Engineer: The target is the actinomycete cell wall synthesis protein Wag31: MRDGRDGARGFGGGLTADDIRDVAFGKPPLGRSGYAQDAVDAFLDRIEGEFRSGRFTLTAADIREIAFARPRFGRRGYNEEEVDAFLDLIETEIRRRGGR

The starting nanobody is: QVQLVESGGALVQPGGSLRLSCAASGFVSSILDMRWYRQAPGKEREWVAAINGLNGRTTYEDSVKGRFTISRDDARNTVYLQMNSLKPEDTAVYYCAAVTARWLPSSRRLVVRTHWGQGTQVTVSS

A model of the two together, with the target as the first chain:
């Protein structure tokens, strides 16, 4: 059971597979399409799996260099800034665990 | 909740310098990174600089690189933007932004949110 978190707690301690599973991003600002939700979700699903197994084939560079498609016509994506910031947290955690 | 208050905007001559401040309050322990954006009249808001909340890494938009420096004072929960060699094209409202991550037990979600300050006006004119 994932618990023990206060709503105010920062991420100084460590990112878990459950955090990746449970993350929620907001919508992009008006006039911005954001990142395609299915593309982001697929990438995060892969990352979650690697965190659970402890075997990392993704490197910090892969996280930093990922490019996401834009949503299909008429669809709203995820807020780009929020996704980017969360990926930075993932990159930091991969390095902490000794991943490449 | 995180609240951001910018200050330091002013009218300056070309070639001058300004230091902007952004004081963060509230749930500051949830901040992943801090950023500066700007919006010139008639233009879309553009990213200027960012500082990572965990490792302090800084990044800059190309047109300000070498002239602007983002920094932070963790004791005061404040981020600064030192702006040197100011040009008329730097005229804009400058916004501080914070990206946070908070676990919300009631929804069972890790919610990542962007929070914005109210902005501070920088005008570069002779």
């Amino acid at each position: 059971m994932r618990d023990g978190r206060d709503g105010a707690r920062g991420f100084g301690g460590g990112l878990t597979a459950d955090d990746i599973r449970d993350v929620a991003f907001g919508k992009p600002p008006l006039g911005r399409s954001g990142y395609a939700q299915d593309a982001v979700d697929a990438f995060l699903d892969r990352i979650e799996g690697e965190f659970r197994s402890g075997r990392f084939t993704l490197t910090a560079a892969d996280i930093r260099e990922i490019a996401f498609a834009r949503p299909r016509f008429g669809r709203r994506g995820y807020n780009e800034e929020e996704v980017d910031a969360f990926l930075d947290l993932i990159e930091t955690e991969i390095r902490r665990r000794g991943g490449r | 909740q995180v609240q951001l208050v910018e200050s330091g905007g002013a009218l300056v001559q070309p070639g001058g310098s300004l230091r902007l401040s952004c004081a963060a309050s509230g749930f500051v322990s949830s901040i992943l990174d801090m950023r500066w954006y700007r919006q010139a009249p008639g233009k879309e808001r553009e990213w200027v600089a960012a500082i990572n909340g965990l490792n302090g890494r800084t990044t800059y938009e190309d047109s300000v690189k070498g002239r602007f420096t983002i920094s932070r004072d963790d004791a005061r929960n404040t981020v600064y933007l030192q702006m040197n060699s100011l040009k008329p094209e730097d005229t804009a409202v400058y916004y501080c932004a914070a990206v946070t991550a908070r676990w919300l037990p009631s929804s069972r979600r890790l919610v990542v949110r962007t929070h914005w300050g109210q902005g501070t006006q920088v005008t570069v004119s002779s």

Analyst: All structures and outcomes here are model predictions, untested by experiment.

Engineer: Numbering each chain sequentially, would swapping the binder's Asp33 to Arg in CDR1 make binding weaker or stronger?

Analyst: Weaker, by prediction. Asp33 sits near the target's like-charged Asp88, so a positive residue looks attractive. Yet the variant has no reliable pose, and the contacts don't explain the loss.

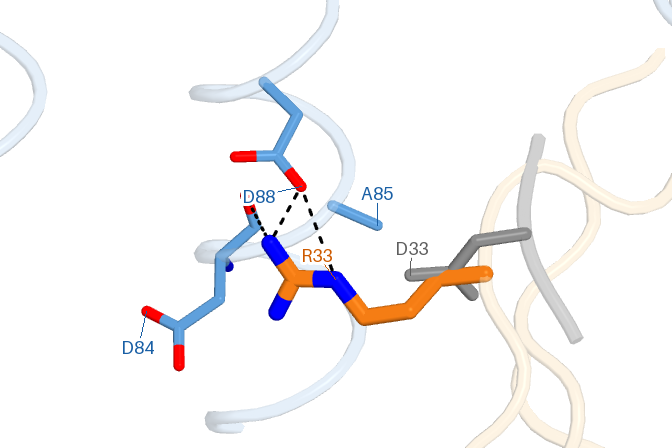
Asp33 to Arg, with the old side chain gray, the new one orange, and target residues Asp84, Ala85 and Asp88 blue. Only one of the repeated predictions is pictured each time, with dashes for its possible hydrogen bonds; the text follows the consensus of the predictions, so the two can differ.

Engineer: If Val112 to Arg goes into CDR3, is the complex more or less stable?

Analyst: Less stable, as modelled. Val112 makes a backbone hydrogen bond with the target's Ala24 and rests against its Phe25 and Glu82. The variant's placement is uncertain, but arginine may be too long for that space.

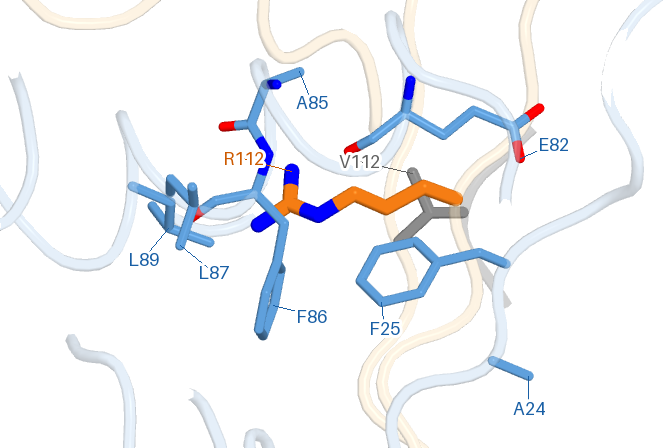
Val112 to Arg, overlaid on the parent's pose, with target Ala24, Phe25 and Glu82.

Engineer: How do Asp33 to Ser and, in CDR2, Arg57 to Lys affect the favourability of binding?

Analyst: It is predicted to go up, and this variant becomes the parent. Ser33 only grazes target Ala85 and removes the negative charge near target Asp88. Lys57 keeps the salt bridge to the target's Glu91 and stays near its Arg64, but is no longer close to its Arg95 in this model. Reduced repulsion is plausible, though neither swap can be credited alone.

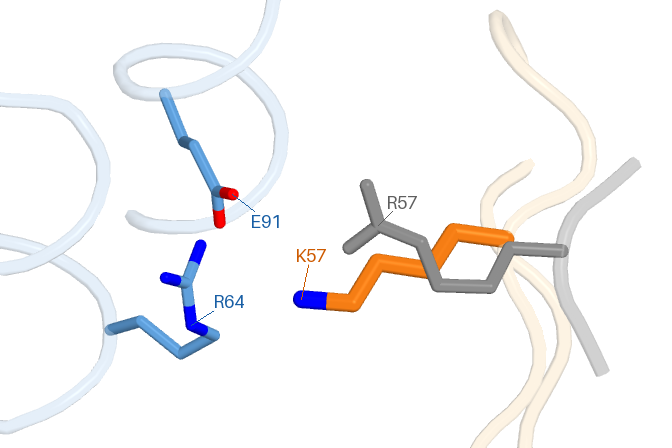
Arg57 to Lys, with target Arg64 and Glu91.

Engineer: Should I expect Val112 to Arg on this parent to leave binding intact, or change it?

Analyst: Expect a large change for the worse. Valine holds the same contacts as before, and arginine again yields no dependable pose. Having the target's acidic Glu82 nearby apparently doesn't make a positive charge welcome.

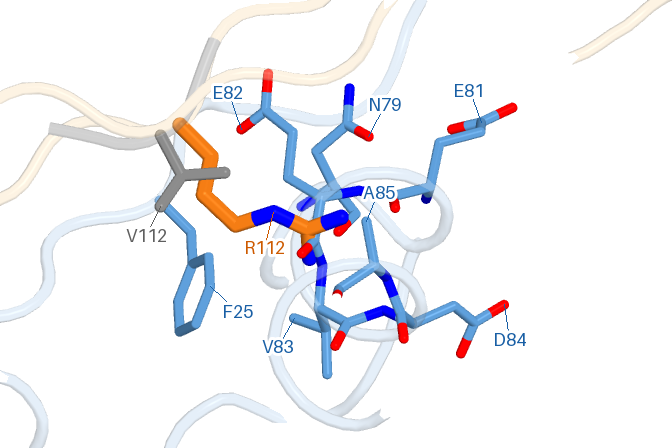
Val112 to Arg, overlaid on the parent's pose, with target Phe25, Glu81 and Glu82.

Engineer: Does Leu110 to Ile in CDR3 make this a weaker binder?

Analyst: Yes, far weaker in the prediction. Leu110 lies against target Asp19 and Phe86 while its backbone hydrogen-bonds to target Asp22 and Ala24. The variant cannot be placed reliably. Isoleucine branches closer to the backbone, which might disturb that pairing.

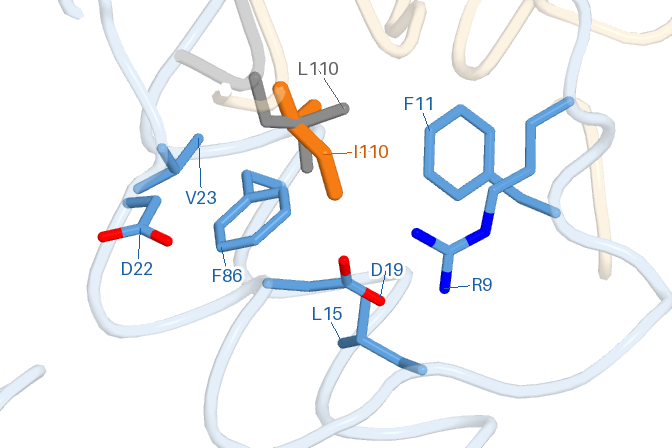
Leu110 to Ile, with target Asp19, Asp22 and Phe86.

Engineer: Would Arg35 to His in CDR1, with Val112 to Lys, bind weaker or stronger than the parent?

Analyst: Much weaker, the model suggests, with no settled pose. Arg35 only brushes target Glu81 and Asp84, whereas Val112 is packed into the interface. The arginine variants make Lys112 the suspect, but His35 may contribute.

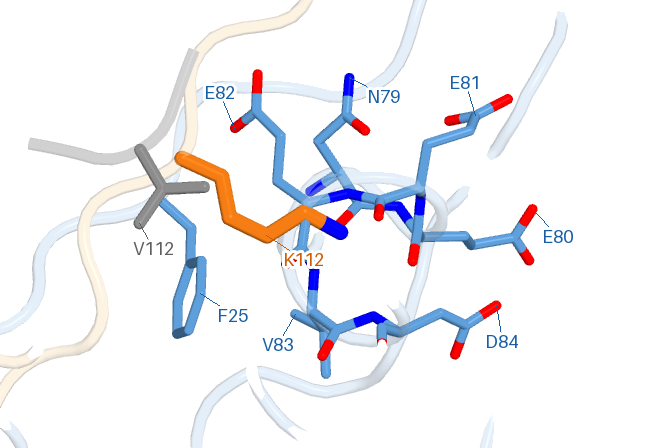
Val112 to Lys, overlaid on the parent's pose, with target Phe25, Glu81 and Glu82.

Engineer: With Thr114 to Ala in CDR3, is the complex more or less stable?

Analyst: Far more stable, by prediction, and the swap carries forward. Alanine keeps the backbone hydrogen bond to target Glu82 and replaces threonine's side-chain hydrogen bond with packing on that residue.

Elsewhere, the binder's Arg35 gains a salt bridge to target Asp88, its Asn52 a hydrogen bond to target Thr92, and its Leu54 contact with target Phe11, while its Val99 loses packing on Glu82. The smaller side chain may let the nanobody settle better along the target's helix.

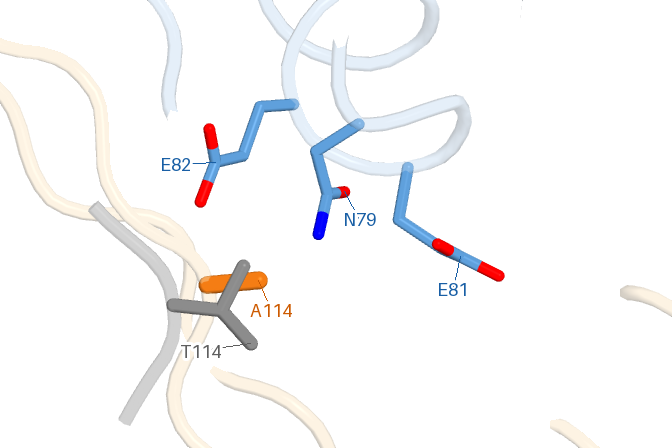
Thr114 to Ala, with target Asn79, Glu81 and Glu82.

Engineer: What do Arg108 to Tyr and Val112 to Phe, both in CDR3, do to the favourability of binding?

Analyst: It drops steeply, as computed, leaving no trustworthy pose. Arg108 has only a glancing contact with target Asp22. A ring at 112 could crowd the spot valine fills beside target Phe25, though the pair doesn't isolate that effect.

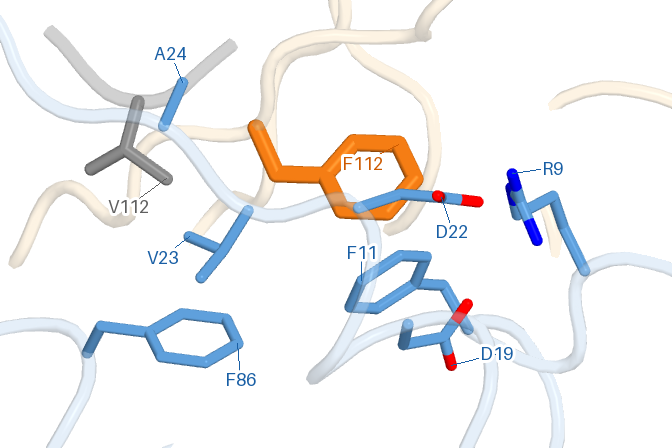
Val112 to Phe, with target Val23, Ala24 and Phe86.

Engineer: Should Ala101 to Leu in CDR3 leave binding intact, or change it?

Analyst: The predicted change is for the worse. Leucine keeps alanine's contact with target Phe11 and also reaches target Phe86, but the binder's Arg109 loses its packing against target Asp22. The added bulk may nudge the loop out of place.

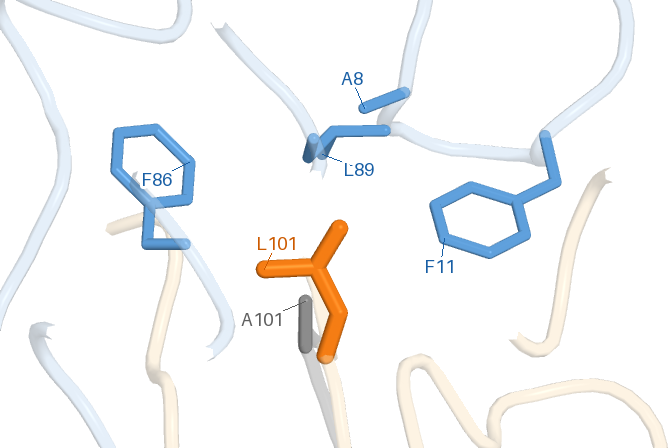
Ala101 to Leu, with target Phe11 and Phe86.

Engineer: Do Asn55 to Asp in CDR2 and Arg113 to Lys in CDR3 make a weaker binder?

Analyst: Yes, weaker as modelled. Asp55 turns a faint contact with target Thr92 into a hydrogen bond, and the binder's Leu110 picks up target Arg9. However, Arg113 skims target Ala24, Phe25, Gly26 and Glu82, while lysine skims only Glu82. That loss may outweigh the gains, but either swap could be responsible.

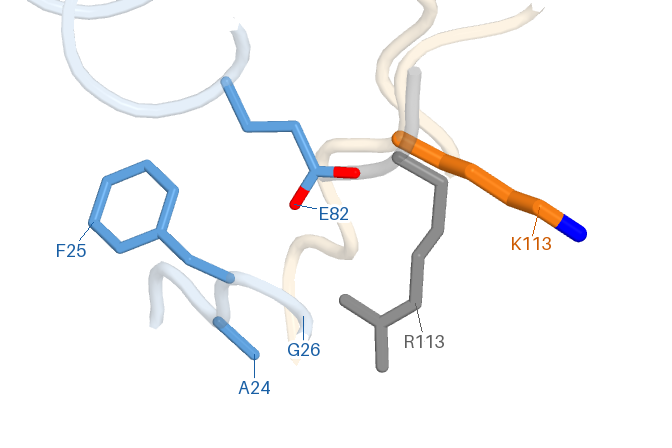
Arg113 to Lys, with target Ala24, Phe25, Gly26 and Glu82.

Engineer: Would the Arg113 to Gly variant bind weaker or stronger?

Analyst: Far weaker, the model predicts, and its position is unresolved. Glycine removes the side chain and loosens the backbone, perhaps unsettling the binder's neighbouring Val112 and Ala114.

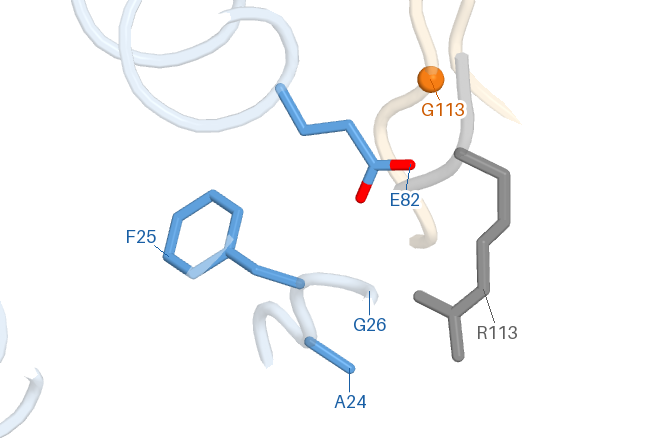
Arg113 to Gly, with target Ala24, Phe25, Gly26 and Glu82.

Engineer: And with Arg113 to Gln, is the complex more or less stable?

Analyst: Much less stable, by prediction. Glutamine retains only the faint contact with target Glu82, and binder Arg109 stops packing against target Asp22. Flexibility alone seems insufficient to explain this position, so arginine's reach and charge may matter.

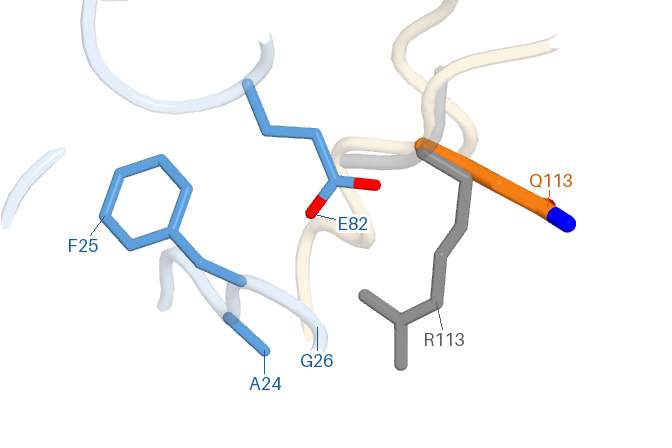
Arg113 to Gln, with target Ala24, Phe25, Gly26 and Glu82.

Engineer: How does Leu32 to Ile in CDR1 affect the favourability of binding?

Analyst: It rises in the model, making this the new parent. Leu32 lies against target Ala85 and Leu89. Isoleucine keeps both and adds target Phe11, a contact leucine makes in the starting design but lacks in the outgoing parent. Its shape seems to suit this hydrophobic patch better.

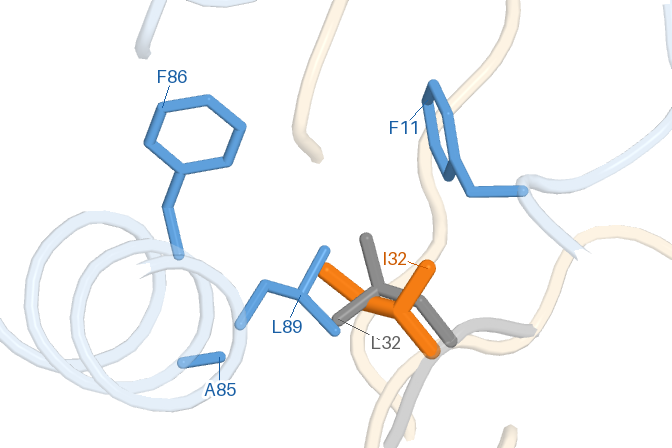
Leu32 to Ile, with target Phe11, Ala85 and Leu89.

Engineer: Should I expect Val112 to Gln to leave binding intact?

Analyst: Expect it to get much worse, with no credible pose. Glutamine is uncharged, so charge is probably not the whole problem here. The space by target Phe25 and Glu82 appears to need something compact and nonpolar.

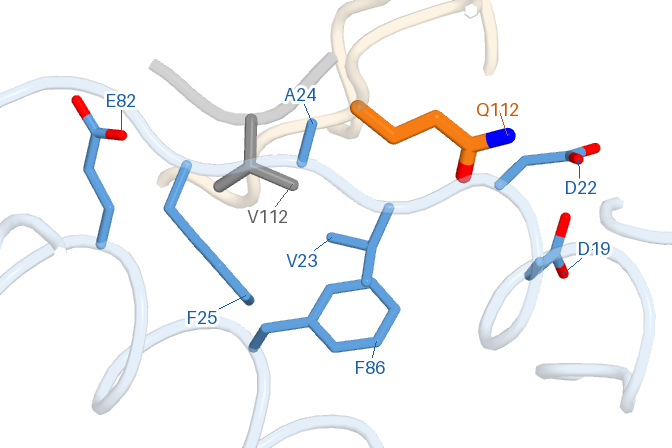
Val112 to Gln, with target Ala24, Phe25 and Glu82.

Engineer: Does Leu54 to Lys in CDR2, with Arg113 to Phe, weaken binding?

Analyst: Yes, greatly, in the prediction. Leu54 covers target Phe11 and Leu89, an unpromising place for a charge, and phenylalanine removes the positive charge near target Glu82. Without a reliable pose, these are inferences, and the pair can't apportion blame.

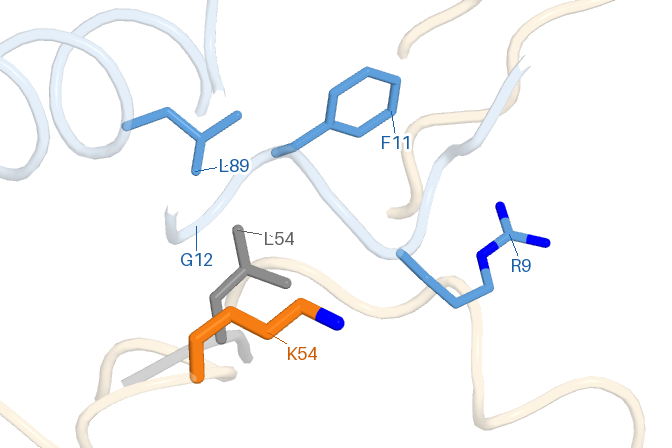
Leu54 to Lys, with target Phe11 and Leu89.

Engineer: Would Trp103 to Tyr in CDR3 bind weaker or stronger?

Analyst: Probably neither. They are predicted to be roughly equal, so the parent stays. Tryptophan rests on target Asp22. Tyrosine instead lies against target Arg9, Phe11 and Asp19, pairing backbones with Arg9 and hydrogen-bonding to Asp19.

The binder's Ala101 gains a backbone bond with Phe11, but its Leu110 loses both the backbone bond to Asp22 and the packing on target Phe86. Gains and losses seem to cancel.

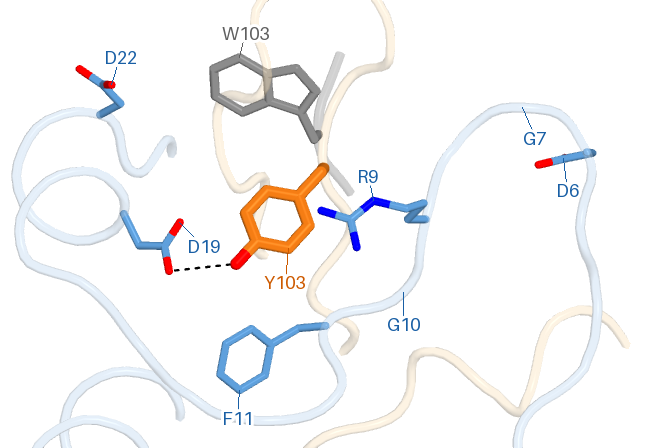
Trp103 to Tyr, with target Arg9, Phe11, Asp19 and Asp22.

Engineer: If Arg113 to Phe goes in alone, is the complex more or less stable?

Analyst: Far less stable, as computed, so this swap hurts even without Lys54. The ring grazes target Glu82 but loses arginine's light contacts with target Phe25 and Gly26. A new backbone hydrogen bond between the binder's framework Arg45 and target Arg32 evidently doesn't compensate.

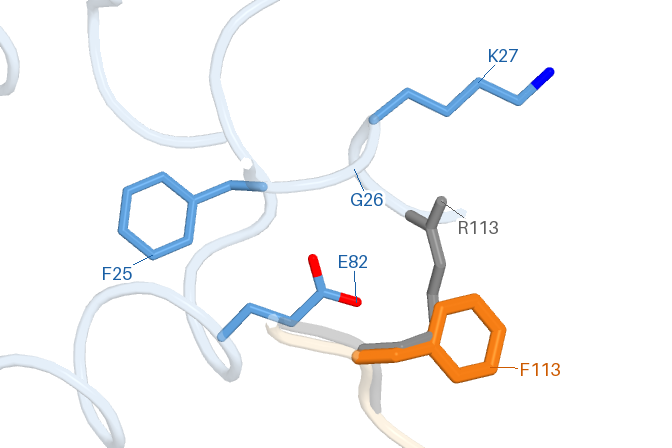
Arg113 to Phe, with target Phe25, Gly26 and Glu82.

Engineer: Which design ranks best overall?

Analyst: The one combining Leu32 to Ile, Asp33 to Ser, Arg57 to Lys and Thr114 to Ala. Its interface is confidently modelled, and its predicted binding is far better than the starting design's.

Its sequence is: QVQLVESGGALVQPGGSLRLSCAASGFVSSIISMRWYRQAPGKEREWVAAINGLNGKTTYEDSVKGRFTISRDDARNTVYLQMNSLKPEDTAVYYCAAVTARWLPSSRRLVVRAHWGQGTQVTVSS

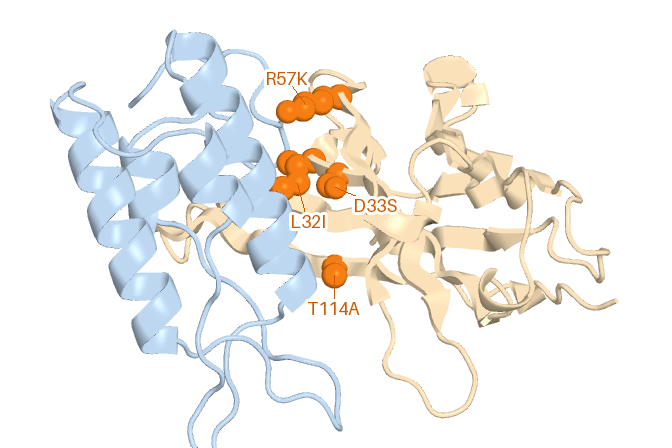
The whole final complex, with the target pale blue, the binder pale orange, and side chains differing from the start as orange spheres.

Engineer: What does this target want from a binder?

Analyst: The predictions favor a CDR3 that pairs its backbone with target Asp22 and Ala24, using leucine at 110 and compact valine at 112. They also favor arginine at 113, despite its light contacts, and a small alanine at 114 against target Glu82.

Around target Phe11 and Leu89, they favor nonpolar binder residues: Ile32, Leu54 and a small Ala101. The target's acidic Asp88 and Glu91 pair with binder Arg35 and Lys57, with Lys57 and neutral Ser33 supported only as a pair. Binder position 103 accepts tryptophan or tyrosine.

On the binder, the predictions argue against long side chains at 112, isoleucine at 110, leucine at 101, arginine at 33, and replacing Arg113.